# An antibody Fv against the ferric uptake regulation protein

A glutamate on a loop just past the end of a helix marks this site on the ferric uptake regulation protein from Verrucomicrobiota. Both chains of the starting antibody Fv reach toward it. Every structure and binding outcome described here is a computational prediction, and none has been measured.

Target sequence: MDQSEQKFDVAITSLKKERYRITEPRKALLRLLIDSEKPLSAEEAHEALGASDYDLVTVYRNLETFESAGIATRIPTESGKSLYELNAEEHHHHHIICRKCHKAERLDHCEIEKLEKLASKLGFTEVTHVLELYGLCDNCR

Starting Fv: VH: QITLKESGPTLVKPTQTLTLTCTFSGFSVSTPFIRASWIRQPPGKALEWLALISWAGLKYNNPSLKSRLTVTKDTSKNQVVLTMTNMDPVDTATYYCARSRRGSGFDYWGQGTLVTVSS VL: DIQMTQSPSSLSTSVGDRVTITCRASQGVSKYLAWYQQKPGKAPKLLIYEASNLQSGVASRFSGSGSGTDFTFTISSLQPEDVATYFCQQSGDTTKTFGQGTKLEIK

Modelled complex:
């Protein structure tokens, strides 16, 4: 069984569980995210789907829906634009992202555990973090 | 039966733009999760991947050639088109189109078309 | 760009012999490595995908193994029709890179 088809079915089930309608724009965007080898901005997704067939506002709204439904992760960038990718099965993933081409590699280890432990010692609970690394890949240097 | 066929000019002069078309039979270029690639092989040399376009419209190009390459898809004709600018004699090669899925190998290839670049 | 180093560049051996060809990637590509056979004047033929999966219609004497950076392709018992050039190809990132090939001949 194709892993892409499995990912699609799982995501559709998640949308239905959260009581979202399964529309053709949402299916198209979901398939695009499954197909993508790197995180996408809303503008990149809009261009790939066909700018004449889908408006940019609808793309933004559906990406937000996927984030709210736990299907996609929003990755902030230094430019202020957000990138989106399908959620990993593991909870604590961080990335190194190329500033030019958006090539993304996962970091296998989270080195932030010490900082979270410190936050707990300071009396905070339900601690979360945002950590992404940015640089230039070998093709963009 | 699934087939891919390259078509276009076989002789191009230096500085001209090459346009190649790949026609798909037996499946649609819009089949979910399918990718179409262009790959070339200079005589006696290794294969070089040029570019791909996915069923959903995502495009990836070989970074060493990125400014010269455009790949597009025409769903109504079931075709994928490669445009390569500023051709040079070193671009002389057999050009193939091929099909794949993400992370997989190229399971179907066209027979290839030799493009010679000379004055 | 992920470079693929294929070894050996050529190999001459006898019918019935076991043939082994290796590929090394400059960066990890997980399981996303394919092997191809190419005969003169023909397009490549996919033999192995995702490192170890035999493509439909391909003889069982062909096999592959490995993950990450080091990959091995094996022909368990060489047949006369196996005379060809063999290539590996990685799909571990957005670029797709081929090895330089191994020319296989029969003594």
């Amino acid at each position: 069984m194709d892993q892409s088809e499995q990912k699609f079915d799982v995501a559709i089930t998640s949308l239905k569980k959260e009581r979202y309608r399964i529309t053709e724009p949402r299916k198209a965007l979901l398939r695009l995210l499954i197909d993508s080898e790197k995180p996408l901005s809303a503008e990149e997704a809009h261009e790939a789907l066909g700018a004449s067939d889908y408006d940019l506002v609808t793309v933004y709204r559906n990406l937000e829906t996927f984030e709210s439904a736990g299907i996609a992760t929003r990755i902030p960038t230094e430019s202020g634009k957000s990138l989106y990718e399908l959620n990993a099965e593991e909870h604590h993933h961080h990335h190194i992202i190329c500033r030019k081409c958006h090539k993304a590699e996962r970091l296998d280890h989270c080195e932030i555990e010490k900082l979270e432990k410190l936050a707990s010692k300071l009396g905070f609970t339900e601690v979360t973090h945002v950590l992404e690394l940015y640089g230039l890949c070998d093709n963009c240097r | 039966q699934i087939t891919l066929k390259e078509s276009g000019p076989t002789l191009v002069k230096p500085t001209q733009t090459l346009t190649l078309t790949c026609t798909f039979s037996g499946f649609s270029v819009s089949t979910p999760f399918i990718r179409a690639s262009w790959i070339r092989q200079p005589p006696g040399k290794a294969l070089e991947w040029l570019a791909l376009i996915s069923w959903a419209g995502l495009k990836y190009n070989n970074p060493s050639l990125k400014s010269r390459l455009t790949v597009t898809k025409d769903t109504s004709k079931n075709q994928v088109v490669l445009t390569m600018t500023n051709m040079d004699p070193v671009d002389t090669a057999t050009y193939y189109c091929a099909r794949s899925r993400r992370g997989s190998g190229f399971d179907y290839w066209g027979q290839g078309t030799l493009v010679t670049v000379s004055s | 760009d992920i470079q693929m180093t294929q070894s050996p560049s050529s190999l001459s051996t006898s019918v019935g012999d076991r043939v082994t060809i290796t590929c090394r990637a400059s960066q990890g590509v997980s399981k996303y490595l394919a092997w191809y056979q190419q005969k003169p004047g023909k397009a490549p033929k996919l033999l192995i995908y995702e490192a170890s999966n035999l493509q439909s219609g391909v003889a069982s004497r062909f096999s592959g193994s490995g993950s990450g950076t080091d990959f091995t392709f094996t022909i368990s018992s060489l047949q006369p029709e196996d005379v060809a050039t063999y290539f590996c190809q990685q799909s571990g990132d957005t670029t797709k890179t081929f090895g330089q090939g191994t020319k296989l001949e029969i003594k």

Numbering is sequential along each chain and follows no antibody scheme. The glutamate is target Glu37, which forms salt bridges with heavy-chain Arg35 and light-chain Lys96 and lies against heavy-chain Tyr60 and light-chain Thr94. The preceding target helix presents Arg31, Leu32, Ile34 and Asp35 to the heavy chain. Each design is made from the incumbent, the best design so far, and compared with it.

## The heavy-chain loops and the target helices

The complex bearing heavy-chain F33Q is predicted to be far looser than the starting one. In CDR-H1, Phe33 rests against target Ser4, Glu5, Arg31 and Ile34, spanning two helices. With glutamine, the Fv has no reliable placement. A flexible amide probably cannot replace the broad, flat surface of the ring. The starting Fv remains the incumbent.

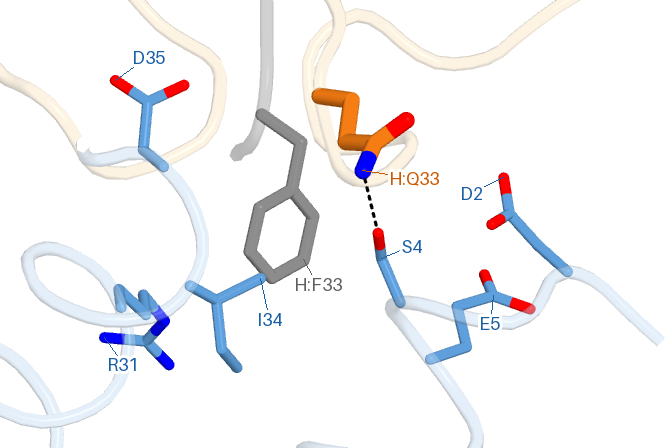
Heavy-chain F33Q, with the old side chain in gray, the new one in orange, and target residues including Ser4, Glu5, Arg31 and Ile34 in blue. In every panel, a dashed line is a polar contact in that particular model; the text counts only contacts that most of the models share.

Heavy-chain R101K probably leaves the Fv binding about as tightly in the model. Arg101 of CDR-H3 forms a salt bridge with target Asp2, whereas lysine finds no lasting partner. Meanwhile, heavy-chain Arg102 gains a hydrogen bond to the backbone of target Ser36. Either that bond compensates, or a salt bridge so near the target's N-terminus is worth little. The edit is not kept.

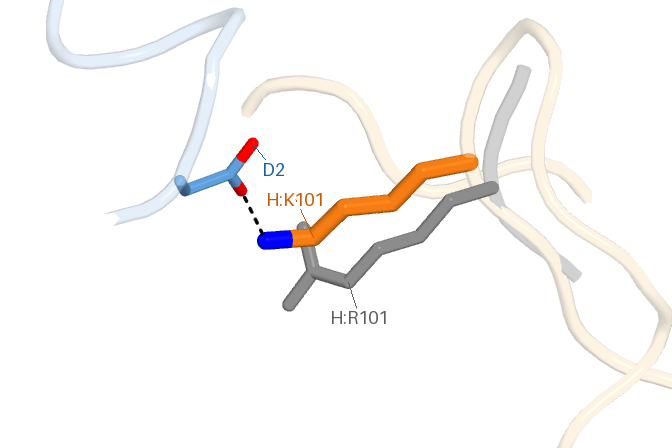
Heavy-chain R101K beside target Asp2.

The computed binding call for heavy-chain S54N/R101A is a large loss. In the incumbent, Ser54 of CDR-H2 hydrogen-bonds to target Asp35, and heavy-chain Arg101 pairs with target Asp2. The new complex is too uncertain for contacts to be read. The previous design gives up the Asp2 bridge at no evident cost, which casts suspicion on the larger asparagine, but the two edits are not separated here. Both are dropped.

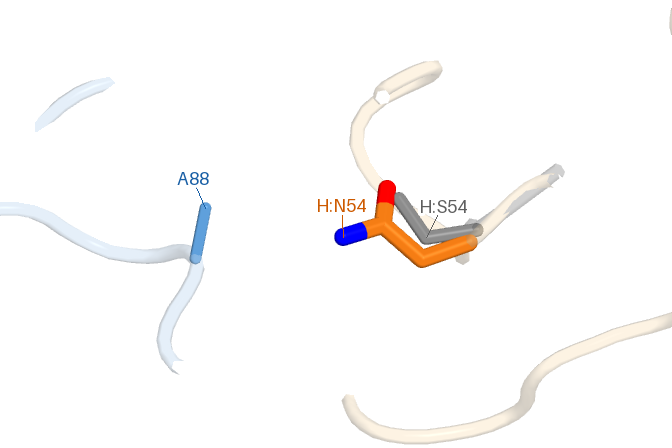
Heavy-chain S54N with target Ala88, the old binder laid onto the new pose.

The next design models heavy-chain S54R alone, and it appears to impair binding severely. The short hydroxyl that reaches target Asp35 gives way to a long cationic side chain, and no dependable binding mode emerges. Arginine could in principle pair with aspartate, so the likely difficulty is fitting it into a space suited to serine. Ser54 stays.

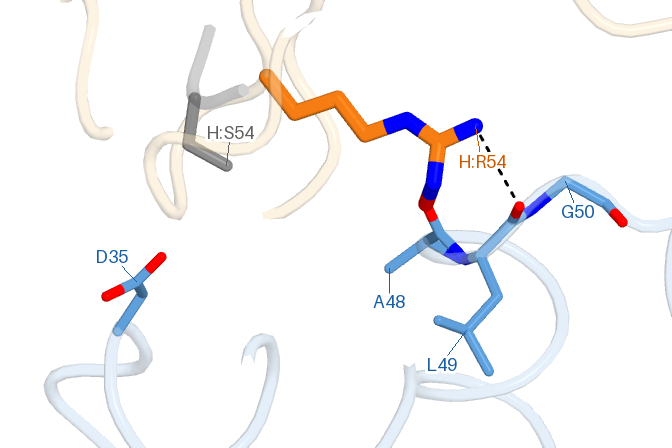
Heavy-chain S54R with target Asp35, Ala48, Leu49 and Gly50.

## CDR-L3 and the glutamate loop

With light-chain T94K, the complex is predicted to be looser than with the incumbent. Thr94 lies against target Glu37 and hydrogen-bonds to it through the binder's backbone. Lysine offers a complementary charge, yet the position of the Fv becomes uncertain. Glu37 already has heavy-chain Arg35 and light-chain Lys96 as partners, so another cation may only crowd them. The edit is set aside.

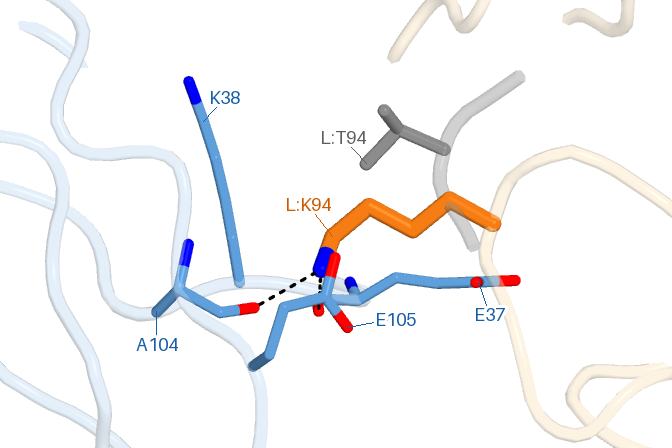
Light-chain T94K with target Glu37, Lys38, Ala104 and Glu105.

Light-chain T94R is expected to leave the Fv binding less tightly. Again, threonine's close fit against target Glu37 is exchanged for a complex with no well-defined arrangement. The agreement between lysine and arginine suggests that a long, positive side chain suits this spot poorly, although length and charge cannot be told apart. The incumbent keeps Thr94.

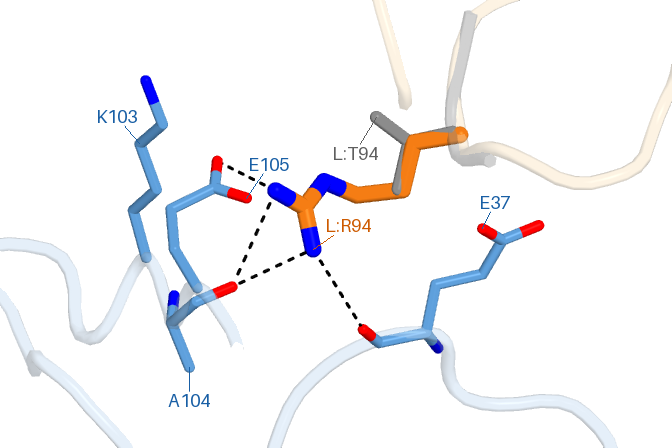
Light-chain T94R with target Glu37, Lys103, Ala104 and Glu105, the old binder superposed on the new pose.

## CDR-H2 and the light-chain rim

For heavy-chain W55H, the predicted binding call is a gain. Trp55 of CDR-H2 leans on target Arg31, while the smaller histidine settles against target Asp35. Elsewhere, light-chain Asp1 loses a backbone hydrogen bond to target Asn139. The contacts give no clear reason for the gain, though a smaller, more polar ring may sit more easily on this charged face of the helix. This design becomes the incumbent.

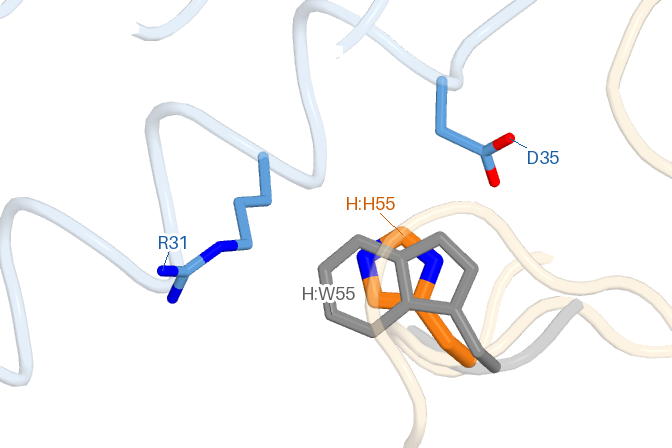
Heavy-chain W55H with target Arg31 and Asp35.

Modeled on that incumbent, light-chain K31T appears to leave binding essentially unaffected. Lys31 of CDR-L1 only grazes target Gln3, and threonine makes no persistent contact. Heavy-chain Leu58 also loses touch with target Leu40, without apparent cost. This rim position seems to contribute little, and the edit is not carried forward.

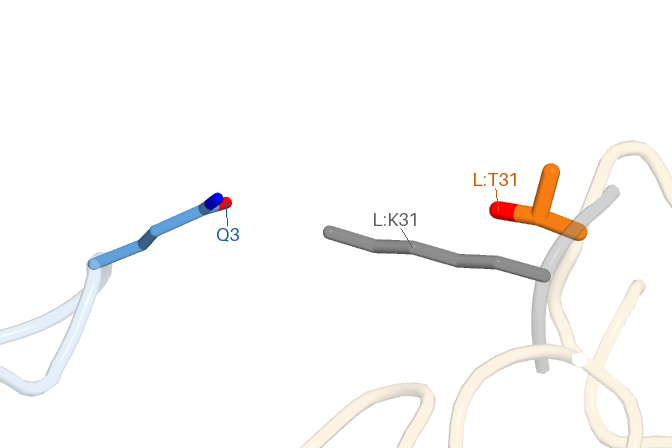
Light-chain K31T near target Gln3.

The complex carrying heavy-chain Y60R is computed to be much looser than the incumbent's. Tyr60 of CDR-H2 packs against target Glu37 and hydrogen-bonds to its backbone. With arginine, the Fv cannot be placed with confidence. A rigid ring tipped with a hydroxyl probably supplies a shape and bonding geometry that opposite charge alone cannot. Tyr60 is retained.

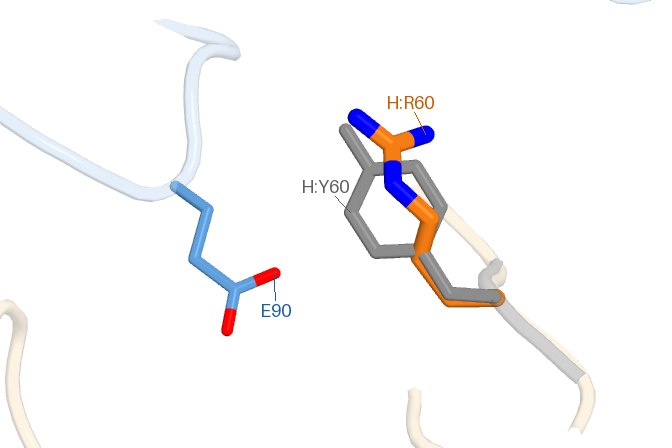
Heavy-chain Y60R with target Glu90, the old binder overlaid on the new pose.

Heavy-chain H55D is predicted to leave the Fv binding far more tightly. Histidine's packing against target Asp35 disappears, aspartate holds no consistent contact, and heavy-chain Pro32 eases away from target Arg31. Direct contacts therefore do not explain the result. One inference that fits tryptophan, histidine and aspartate alike is that less bulk here lets the neighboring residues seat better. Longer-range attraction to target Arg31 may also help, though the like-charged target Asp35 is close too. The Asp55 design is the new incumbent.

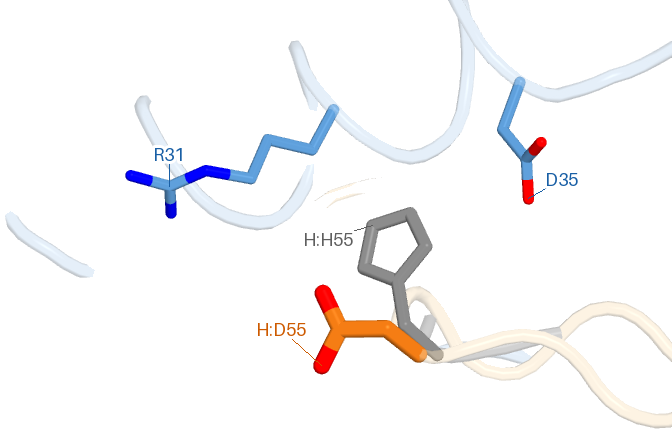
Heavy-chain H55D with target Arg31 and Asp35.

## CDR-H1 and the helical surface

The computed call for heavy-chain P32Q/F33S is a large loss of binding. In the incumbent, Pro32 merely brushes target Arg31, while Phe33 covers target Ser4, Glu5, Phe8, Arg31 and Ile34. The edited Fv finds no trustworthy pose. Removal of the ring is the likelier cause, given F33Q, but replacing proline could also loosen the loop. Neither edit is kept.

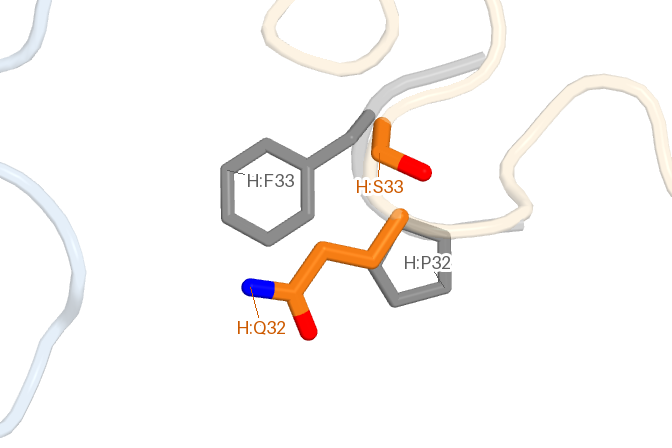
Heavy-chain P32Q/F33S, the old binder laid onto the new pose, with no target residue close enough to draw.

Heavy-chain F33I is modeled together with light-chain D93G, and the pair appears to impair binding greatly. Isoleucine is hydrophobic but lacks the flat face that Phe33 offers the helices. Glycine removes the salt bridge from Asp93 of CDR-L3 to target Lys103 and adds backbone flexibility. The resulting placement is unreliable, and the loss cannot be assigned to either edit alone. The incumbent stands.

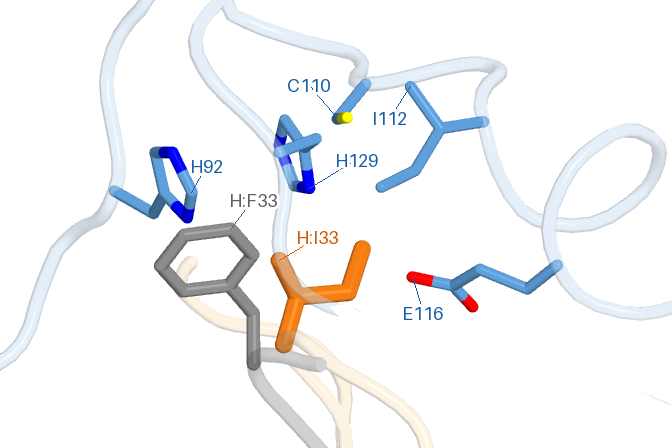
Heavy-chain F33I with target His92, Cys110, Ile112, Glu116 and His129, the old binder superposed on the new pose.

With heavy-chain F33P, the predicted complex is far looser than the incumbent's. The ring that spans the target helices is gone, and no convincing interface takes shape. Proline has little reach and also constrains the backbone. Every replacement of Phe33, alone or paired, is consistent with this surface needing a broad aromatic side chain. The edit is discarded.

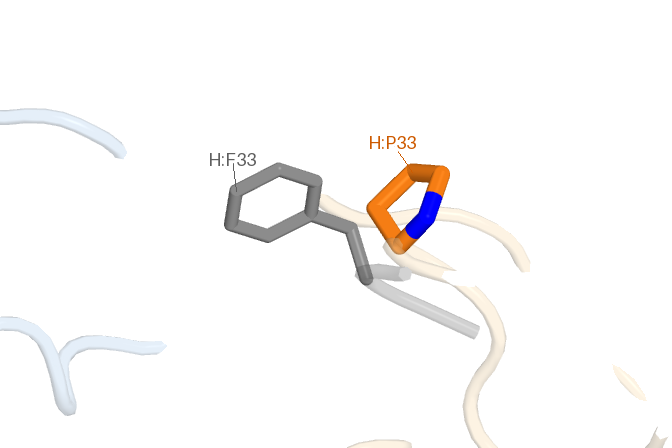
Heavy-chain F33P, the old binder overlaid on the new pose, with no target residue within drawing range.

## The heavy chain around target Asp35 and Glu37

In the model, heavy-chain Y60K leaves the Fv binding much less tightly. Lysine does form a salt bridge with target Glu37, but gives up tyrosine's packing and its hydrogen bond to the target backbone. Heavy-chain Leu58 loses target Leu32 and Ser36, and light-chain Asp1 loses its backbone hydrogen bond to target Asp138. Heavy-chain Pro32 returns to target Arg31, while heavy-chain Asp55 comes near the like charge of target Asp35. The new ion pair apparently cannot pay for the disturbed fit, so Tyr60 stays.

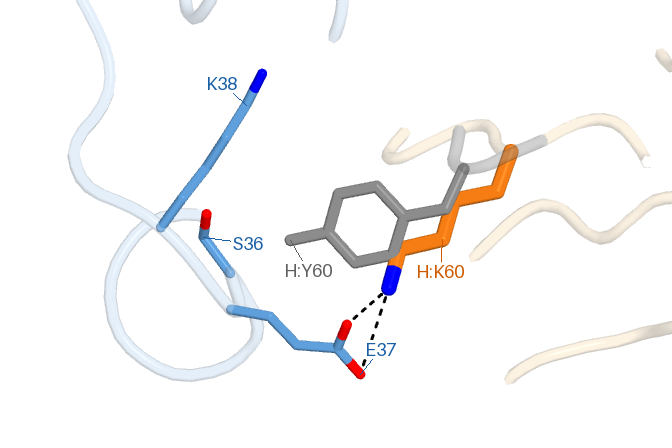
Heavy-chain Y60K with target Ser36, Glu37 and Lys38.

The predicted binding call for heavy-chain A56S/G103R is a gain. In CDR-H2, Ser56 keeps alanine's contact with target Leu32 and adds packing and a hydrogen bond to target Asp35. In CDR-H3, where glycine has no stable contact, Arg103 lies along target Glu37 and hydrogen-bonds to its backbone. In exchange, heavy-chain Arg102 stops packing against Glu37, and light-chain Thr94 loses its backbone hydrogen bond to that residue. Both edits add plausible interactions, so either or both may be responsible. They enter the incumbent together.

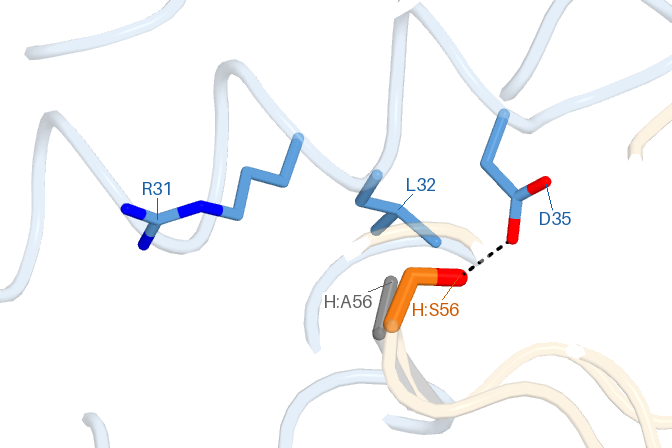
Heavy-chain A56S with target Arg31, Leu32 and Asp35.

What is modeled here is heavy-chain S54W, and it appears to weaken binding sharply. The hydroxyl that bonds to target Asp35 is replaced by a bulky indole, and the Fv has no settled position. Together with the asparagine and arginine designs, this suggests that the position has room only for a small side chain. The incumbent is unchanged.

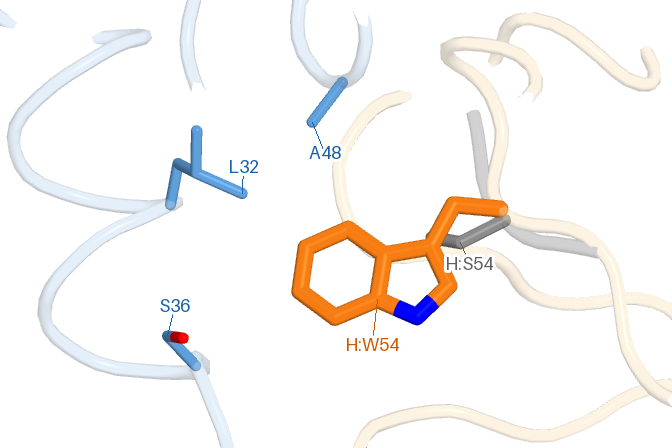
Heavy-chain S54W with target Leu32, Ser36 and Ala48, the old binder laid onto the new pose.

## The whole interface

The best design overall carries heavy-chain W55D/A56S/G103R with the original light chain. It is predicted to bind far better than the starting Fv, and its interface is modeled with confidence.

Final Fv: VH: QITLKESGPTLVKPTQTLTLTCTFSGFSVSTPFIRASWIRQPPGKALEWLALISDSGLKYNNPSLKSRLTVTKDTSKNQVVLTMTNMDPVDTATYYCARSRRRSGFDYWGQGTLVTVSS VL: DIQMTQSPSSLSTSVGDRVTITCRASQGVSKYLAWYQQKPGKAPKLLIYEASNLQSGVASRFSGSGSGTDFTFTISSLQPEDVATYFCQQSGDTTKTFGQGTKLEIK

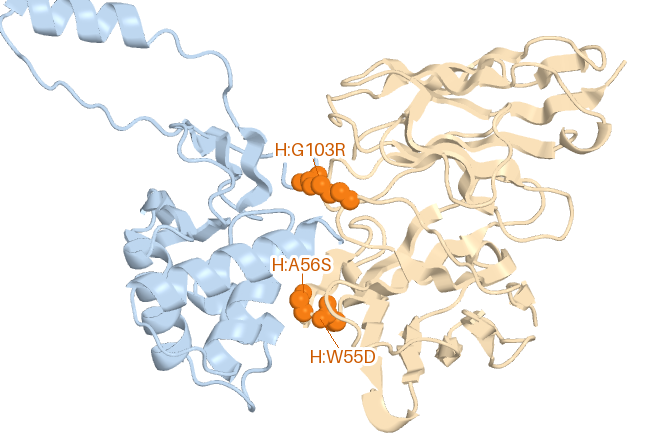
The whole final complex, with the target in pale blue, the binder in pale orange, and the side chains that differ from the start as orange spheres.

The predictions favor a binder centered on target Asp35 and Glu37. Asp35 is best served by small hydroxyl side chains, heavy-chain Ser54 and Ser56, alongside a salt bridge from heavy-chain Arg35. Glu37 takes its countercharge from that same arginine and light-chain Lys96, while heavy-chain Tyr60 and Arg103 pack against it and bond to its backbone. The support for Ser56 and Arg103 applies to them as a pair.

On the helices, the predictions favor the aromatic ring of heavy-chain Phe33 and a small polar residue at heavy-chain position 55, where aspartate is the best of those tried. Heavy-chain Leu58 against target Leu32 and light-chain Asp93 against target Lys103 extend the interface, though neither is tested alone. At the rim, heavy-chain R101K and light-chain K31T make little predicted difference.

The models disfavor removing the ring at heavy-chain position 33, adding bulk at heavy-chain position 54, and placing lysine or arginine at heavy-chain position 60 or light-chain position 94. Although the center of the site is acidic, added positive charge accompanies a predicted gain only where it displaces no side chain that already fits.